Client: The target is a flavin reductase family protein from a Desulfurococcaceae archaeon, and the binder is a 66-residue minibinder.
Target: MGSVKADWVYLLHPRPAFVVCSSAENVYDCLAASWVTPVSREPPILMVALSPRRATYSLIKSSGKASVNVLDWSMLDVLHYLGTTSLYKNPNKMANPNIKTSISDGYVRIEGALAVLYCSLRTFLNMGDHDAVFLDVVAVDVNRGYKPKAEVASYNYILHVGGSEYTTNVNSVMVL
Starting binder: NVLERFERLLDVMADLYRAGAQANEDGPEGRSEFARDNGSDDGLDKPAFLQLFDQPLAKFLEEAAQ

This is the structural model for those sequences.
């Protein structure tokens, strides 16, 4: 039995990566997150592990709203940019012409996403360097023609390996 | 009302300032798994921080002048 080392989390990678967005008082931000999981089917709850130092965390805490945006492989550059750019250093982060957003009802969405889960803050728990942020899924938008379970072999998802390394799924499905 | 909106904006500014300032003090372990080898990229830059609020503040000033 070996000791727990700082990079133990990568034993659980590659992981699907998503874009998480929030806004408060006309200030908005998005970031990349791969520490995302459904927690409950009914009621519909997911968890995102977020650092309290990220602007999106503060915006979620302030507004009580977040979106989780499902991007395909063709939008990898958008996800990577959002994951490696800080609003605190780059006031024009979200004005990047490669990033198309719309804001409605206090929710920010990434245009071109395969799906968007609109979430309401349920609670958060202080943990360590990341907090567990629990979000109720209150509505969804699904891109026209997107059929995840029925046609998963037709899509290439963004899987985060770690750091700046990404991979995607093969397009073959085994039914058991 | 305008005053309530202004107060909420100030709260957002304060929360973001505290988070960004604390990010300057944190080491690499406090950064997201996607942010790396960027030194203080996650941390607060005061000129950039103030620019985040130019548009919201301008909207408040326009509304308050009415």
Everything discussed here, structures and outcomes alike, is computed from how a model rates the interface, not measured. Take p.Arg8Thr in the binder's helix 1. What does it do?

Consultant: In the starting design, which is the incumbent here, binder Arg8 lies against the target's Glu25 and forms a salt bridge with it. The mutation is predicted to diminish binding by a large margin, so the incumbent stays. The model no longer settles on a reliable pose, so Thr8's own contacts can't be read. A likely reason is charge: Thr is short and neutral, and cannot pair with Glu25 as Arg does.

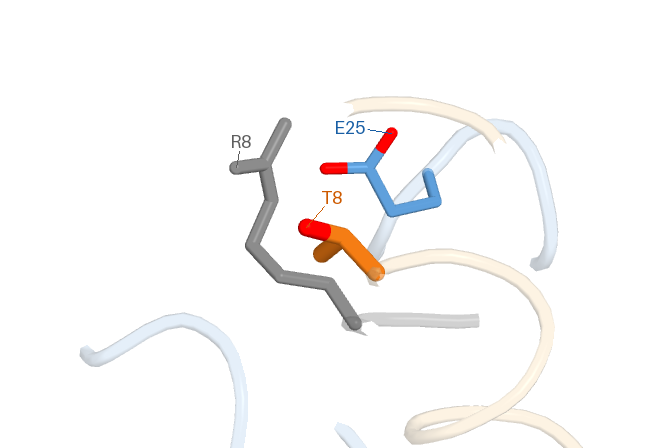
Close-up of p.Arg8Thr beside the target's Glu25, with the old side chain in gray, the new one in orange and target residues in blue. The close-ups each come from a single predicted structure, whose polar contacts are dashed; only those that persist from model to model count as bonds in the text.

Client: And p.Ala48Glu/p.Leu52Phe, both in helix 3?

Consultant: Binder Ala48 sits against the target's Lys89 and Pro91, while Leu52, one helical turn on, rests on the target's Leu87. With both mutations in place, computed binding goes down sharply, and the incumbent is kept. No dependable placement emerges for either new side chain. Both are larger than what they replace, so crowding along this face of the helix is a reasonable inference. The mutant can't say which of the two does the harm.

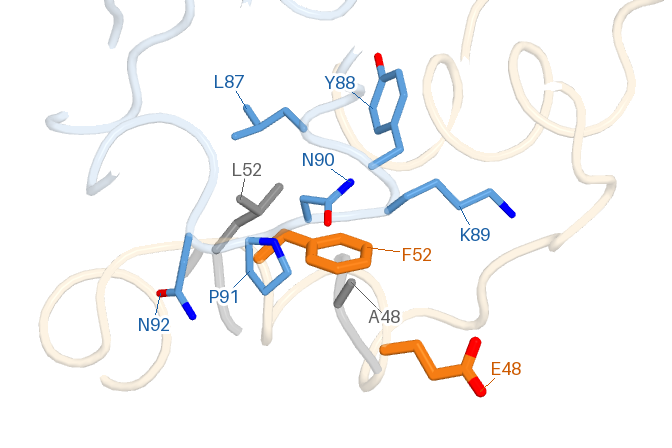
Close-up of p.Ala48Glu/p.Leu52Phe, the mutant laid onto the earlier design's pose, with target residues Leu87 to Asn92 drawn.

Client: What about p.Arg5Gln/p.Arg36Gln, which takes one arginine from helix 1 and one from helix 2?

Consultant: Both arginines are peripheral. Binder Arg5 only grazes the target's Glu25, and binder Arg36 makes similarly light contact with the target's Ser164. Even so, the pair is disfavored by the calculation, a plain loss though not among the steepest, and the incumbent remains. The predicted pose is too uncertain to show what the glutamines touch. Gln stays polar but gives up the positive charge, which could matter near the acidic Glu25. How the loss divides between the two positions is unknown.

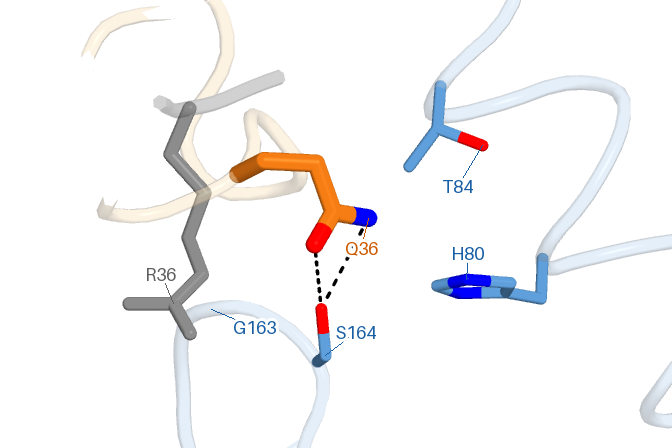
Close-up of p.Arg36Gln, with the target's His80, Thr84, Gly163 and Ser164 drawn.

Client: Next, p.Ala23Gly/p.Leu44Asn, one mutation at the end of helix 1 and one in the loop before helix 3.

Consultant: Binder Ala23 packs against the target's Arg53, and binder Leu44 against the target's Tyr88. Predicted affinity decreases greatly for this mutant, which does not replace the incumbent. Neither new residue has a trustworthy position. Each mutation removes nonpolar surface: Gly has no side chain to offer Arg53, and Asn puts a polar group where Leu met an aromatic ring. Either could plausibly account for the loss, and this mutant doesn't separate them.

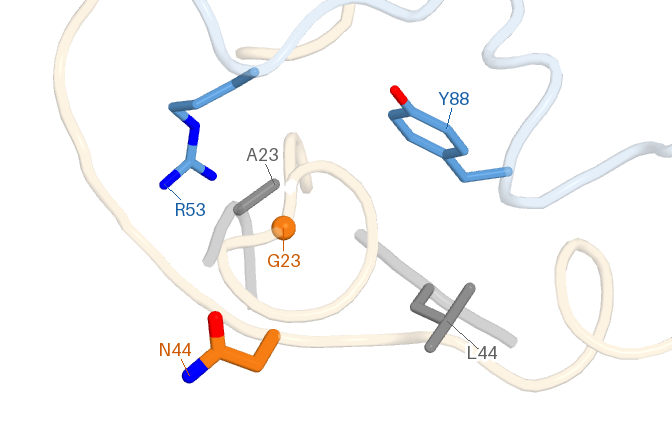
Close-up of p.Ala23Gly/p.Leu44Asn, with the target's Arg53 and Tyr88 drawn.

Client: Now a loop position, p.Ser40Ala, between helices 2 and 3.

Consultant: Binder Ser40 has no steady contact with the target. Replacing it with Ala is predicted to boost binding, a plain gain, and the mutant becomes the new incumbent. Ala40 now packs against the target's Thr84. Nearby, the side chain of binder Asp37 hydrogen-bonds to the target's Tyr10 and to the backbone of its Gly163, and binder Asn38 also reaches Thr84. Binder Leu16 loses its contact with the target's Ser58. Perhaps a small nonpolar side chain suits the spot beside Thr84 better than a hydroxyl with no partner there.

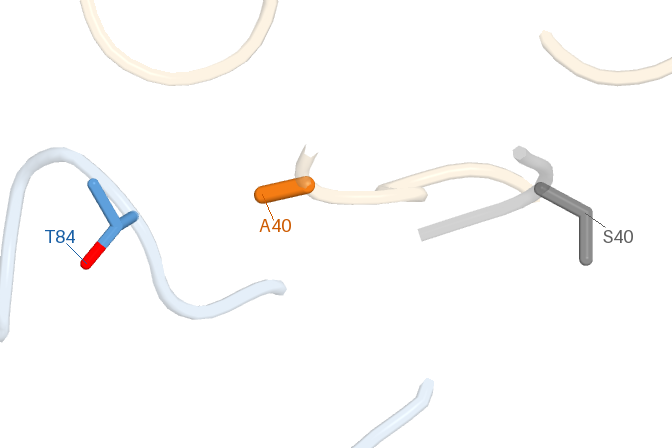
Close-up of p.Ser40Ala, the old binder laid onto the new pose, with the target's Thr84 drawn.

Client: From that incumbent, what of p.Ala40Val/p.Leu50Arg?

Consultant: Ala40 is the residue now touching the target's Thr84. Binder Leu50, in helix 3, has no steady target contact. The calculation favors the double mutant, again by a plain margin, and it takes over as the incumbent. Val40 keeps the contact with Thr84, and Arg50 still touches nothing on the target consistently. Several contacts actually disappear: the Gly30 backbone hydrogen bond to the target's Ser51, and the packing of binder Phe34 on the target's Ser34 and of binder Phe53 on its Val27. Val offers more nonpolar surface than Ala, which may help at Thr84, but the contacts don't fully explain the gain, and it can't be credited to one mutation alone.

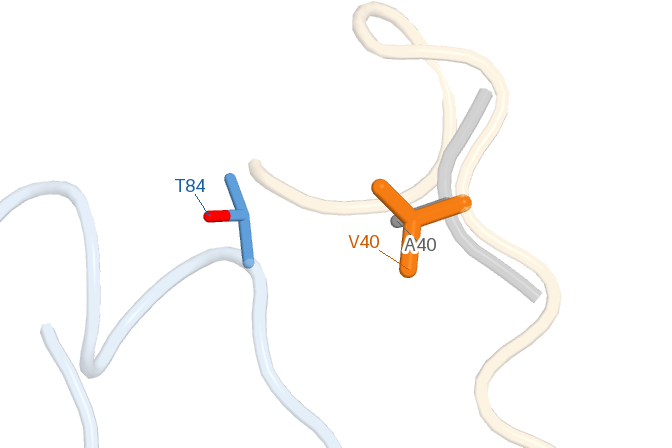
Close-up of p.Ala40Val, with the target's Thr84 drawn.

Client: Back to the loop before helix 3, this time with p.Leu44Ile alone.

Consultant: In this incumbent, binder Leu44 touches the target's Tyr88 and Lys89 only lightly. The swap looks mild, yet computed binding falls a long way, and the incumbent holds. The model gives no reliable pose for Ile44. Ile has the same size and the same nonpolar character as Leu, so neither property explains the result. What differs is where the side chain branches, which suggests that shape matters here.

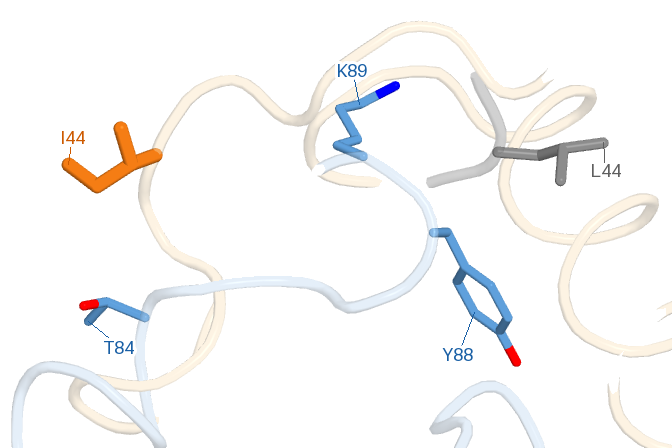
Close-up of p.Leu44Ile, the mutant laid onto the earlier design's pose, with the target's Thr84, Tyr88 and Lys89 drawn.

Client: And p.Glu63Gln, towards the end of helix 3?

Consultant: Binder Glu63 brushes the target's Asn26. Predicted affinity is essentially unchanged, so the incumbent is not replaced. Gln63 makes the same light contact, and binder Phe34 regains its packing on the target's Ser34. Asn26 is neutral, so removing the negative charge opposite it probably costs little.

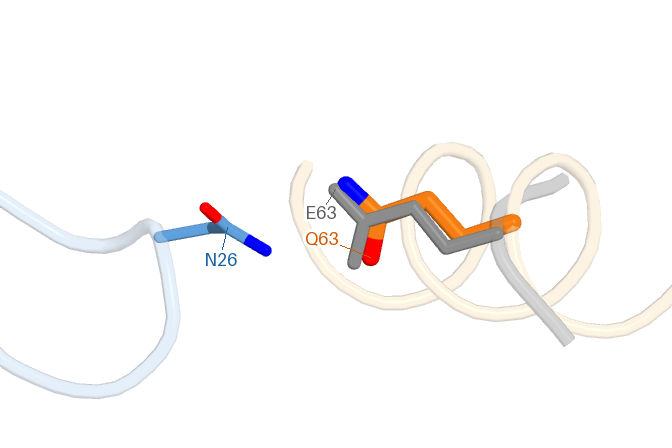
Close-up of p.Glu63Gln, with the target's Asn26 drawn.

Client: Position 23 again, now going larger: p.Ala23Phe.

Consultant: Ala23 still packs against the target's Arg53. The Phe mutant is strongly disfavored by the calculation, and the incumbent stays in place. The new residue does find contacts: it packs on the target's Pro52 and Arg53, and its backbone hydrogen-bonds to Arg53. Binder Phe53 also regains the target's Val27. But binder Ala19 and Gln22 both lose their packing on Arg53, and binder Asn38 lets go of the target's Ser164. A fair inference is that the bulky ring claims space its helix neighbors were using.

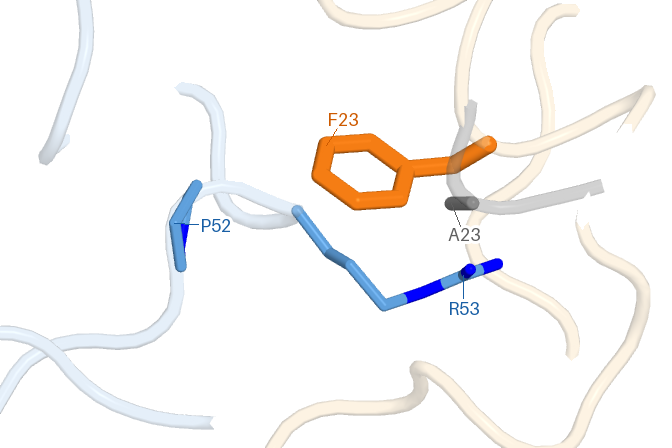
Close-up of p.Ala23Phe, with the target's Pro52 and Arg53 drawn.

Client: How does p.Val12Asp/p.Val40Asn fare?

Consultant: Binder Val12, in helix 1, packs on the target's Glu25, and binder Val40 on its Thr84. The double mutant is predicted to diminish binding severely, leaving the incumbent as it was. No firm pose shows where the new side chains go. Asp12 would place a negative charge near the acidic Glu25, and Asn40 would put a polar group where nonpolar ones had done well. Both are plausible causes, and the mutant doesn't tell them apart.

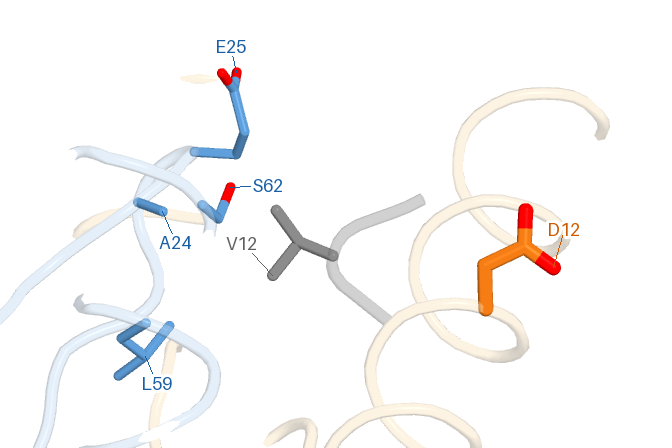
Close-up of p.Val12Asp, the mutant laid onto the earlier design's pose, with the target's Ala24, Glu25, Leu59 and Ser62 drawn.

Client: Then p.Leu44Phe/p.Lys59Arg, which puts an aromatic ring at position 44 and keeps the positive charge at 59.

Consultant: Binder Leu44 has its light contact with the target's Tyr88 and Lys89, and binder Lys59, in helix 3, packs on the target's Asn26. Computed binding goes down heavily, and the incumbent survives. Phe44 touches the same two residues no more firmly than Leu did, while Arg59 has only a slight hold on Asn26. Two backbone hydrogen bonds vanish beside position 44: binder Gly43 to Lys89, and binder Asp45 to Tyr88. Binder Leu16 gains contacts with the target's Ser58 and Tyr88, but binder Glu29 ends up near the target's Asp129, which carries the same charge. The larger ring may disturb the loop, though Arg59 could contribute too.

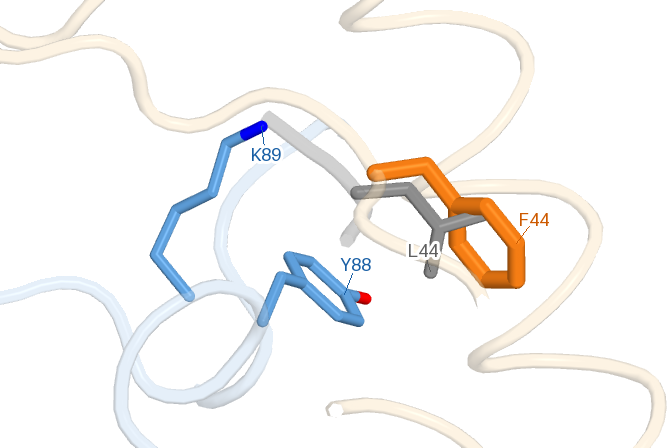
Close-up of p.Leu44Phe, with the target's Tyr88 and Lys89 drawn.

Client: What if positions 48 and 52 both become tryptophan, p.Ala48Trp/p.Leu52Trp?

Consultant: As before, binder Ala48 lies on the target's Lys89 and Pro91, and binder Leu52 on its Leu87. The pair causes a large drop in predicted affinity and is not carried forward. The model can't place either ring with confidence. Trp is much bulkier than Ala and clearly larger than Leu, so lack of room is again the likely inference, with the two effects still entangled.

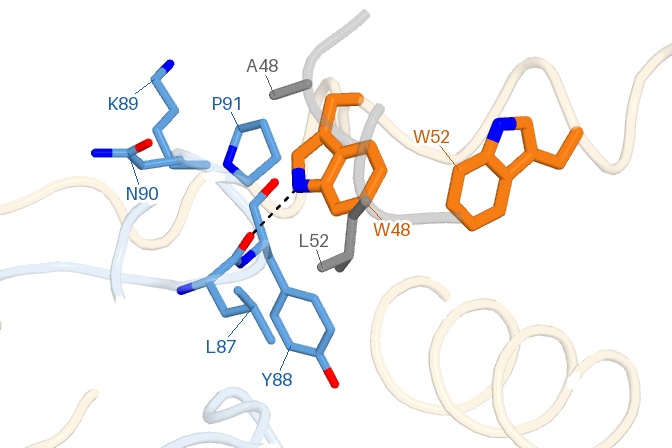
Close-up of p.Ala48Trp/p.Leu52Trp, with target residues Leu87 to Pro91 drawn.

Client: Consider p.Gly30Phe/p.Pro56Ala, a loop residue and a helix 3 residue.

Consultant: In the incumbent, binder Gly30 has no steady target contact, and binder Pro56 packs on the target's Val27. Together the mutations are predicted to boost binding, a plain improvement, and this mutant becomes the incumbent. Phe30 packs on the target's Asp129, and its backbone hydrogen-bonds to Ser51. Ala56 keeps only a faint touch on Val27. Elsewhere, binder Leu16 reaches the target's Leu59, Leu44 packs more firmly on Tyr88, and Glu63 hydrogen-bonds to Asn26, while binder Asp41 loses its salt bridge with Lys89. Phe30 probably helps by adding surface where Gly had no side chain, but the pair was not split.

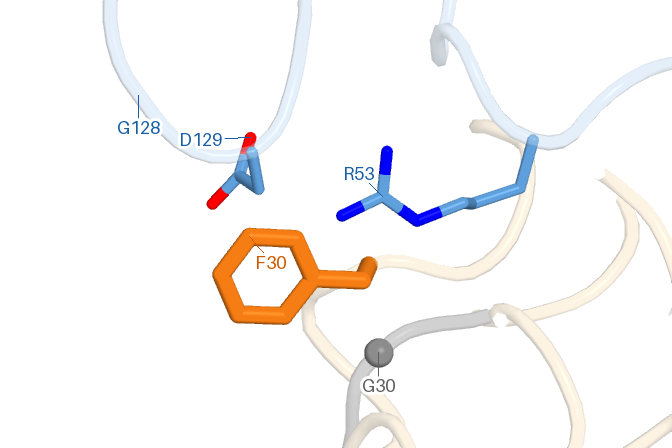
Close-up of p.Gly30Phe, with the target's Arg53, Gly128 and Asp129 drawn.

Client: And p.Asp15Glu in helix 1?

Consultant: Binder Asp15 barely reaches the target's Ser58. The longer Glu packs on Ser58 and hydrogen-bonds to it, yet the calculation sees no real change, and the incumbent stays. Binder Asp41 recovers its salt bridge with the target's Lys89, while binder Leu52 loses its packing on Pro91. The contacts don't explain why the additions bring no benefit.

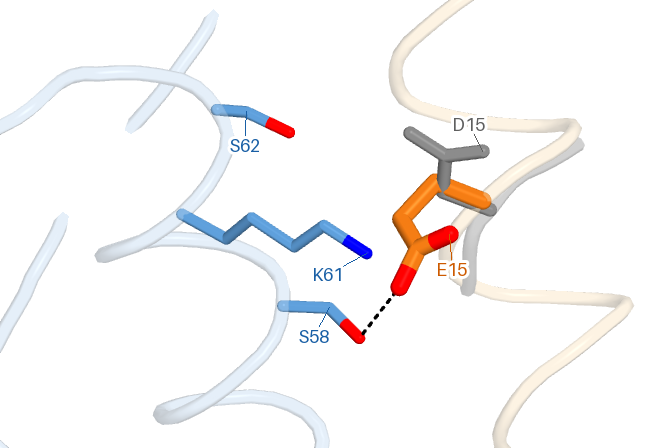
Close-up of p.Asp15Glu, with the target's Ser58, Lys61 and Ser62 drawn.

Client: What about p.Gln51Glu in helix 3?

Consultant: Binder Gln51 packs on the target's Pro91. With Glu there, predicted affinity holds level, and the incumbent is retained. Glu51 keeps the Pro91 contact. Binder Asp41 again pairs with Lys89, but binder Glu29 comes near the like-charged Asp129 and Leu16 loses Leu59. Pro91 is uncharged, so it probably has little preference between Gln and Glu.

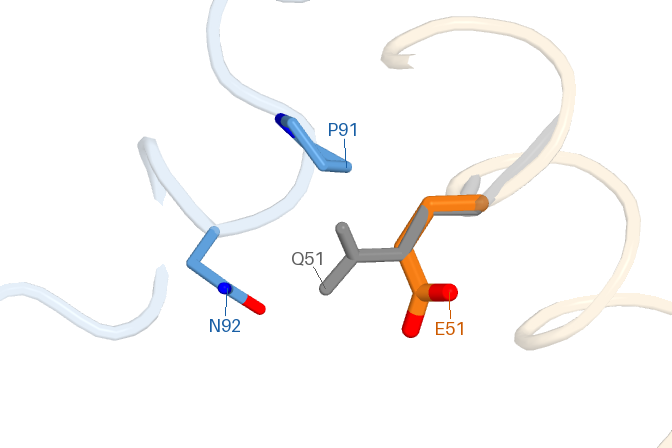
Close-up of p.Gln51Glu, with the target's Pro91 and Asn92 drawn.

Client: So which design ends up on top, and how does it differ from the start?

Consultant: The best is the p.Gly30Phe/p.Pro56Ala mutant, which also carries Val40 and Arg50. Its predicted gain over the starting design is large.
Final binder: NVLERFERLLDVMADLYRAGAQANEDGPEFRSEFARDNGVDDGLDKPAFRQLFDQALAKFLEEAAQ

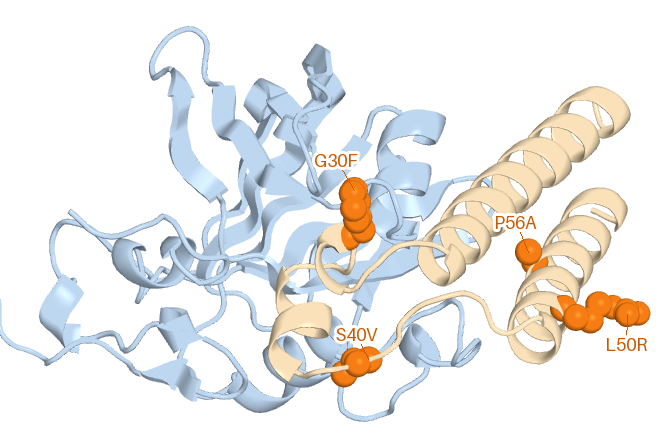
The whole final complex, target in pale blue and binder in pale orange, with the side chains that differ from the start shown as orange spheres.

Client: What does this target want from a binder?

Consultant: At the target's Glu25, the predictions favor a positive charge: Arg8 matters on its own evidence, and Arg5 may help. Val12 packs there too, and an acid at that position is best avoided, though it was tried only alongside another mutation.

Around the target's Arg53, they favor a small residue at binder position 23. Phe alone is costly; Gly also appears in a losing pair, but its share is unknown.

Facing the target's Tyr88 and Lys89, position 44 calls for Leu specifically. Ile alone fails badly, and Asn and Phe both sit in losing pairs. Positions 48 and 52, against Leu87, Lys89 and Pro91, are best left as Ala and Leu, since both enlarged pairs lose heavily.

Beside Thr84, position 40 favors a small nonpolar side chain. Ala beats Ser outright, Val does well in company, and Asn belongs to a losing pair. Near Asp129, Phe30 looks promising, with its credit shared with Ala56.

Positions 15, 51 and 63 tolerate the close substitutions tried, so they offer freedom more than gain. Overall, the predictions favor matching charge at Glu25, fitting compact nonpolar residues along helix 3 and the loop before it, and adding bulk only where there is room.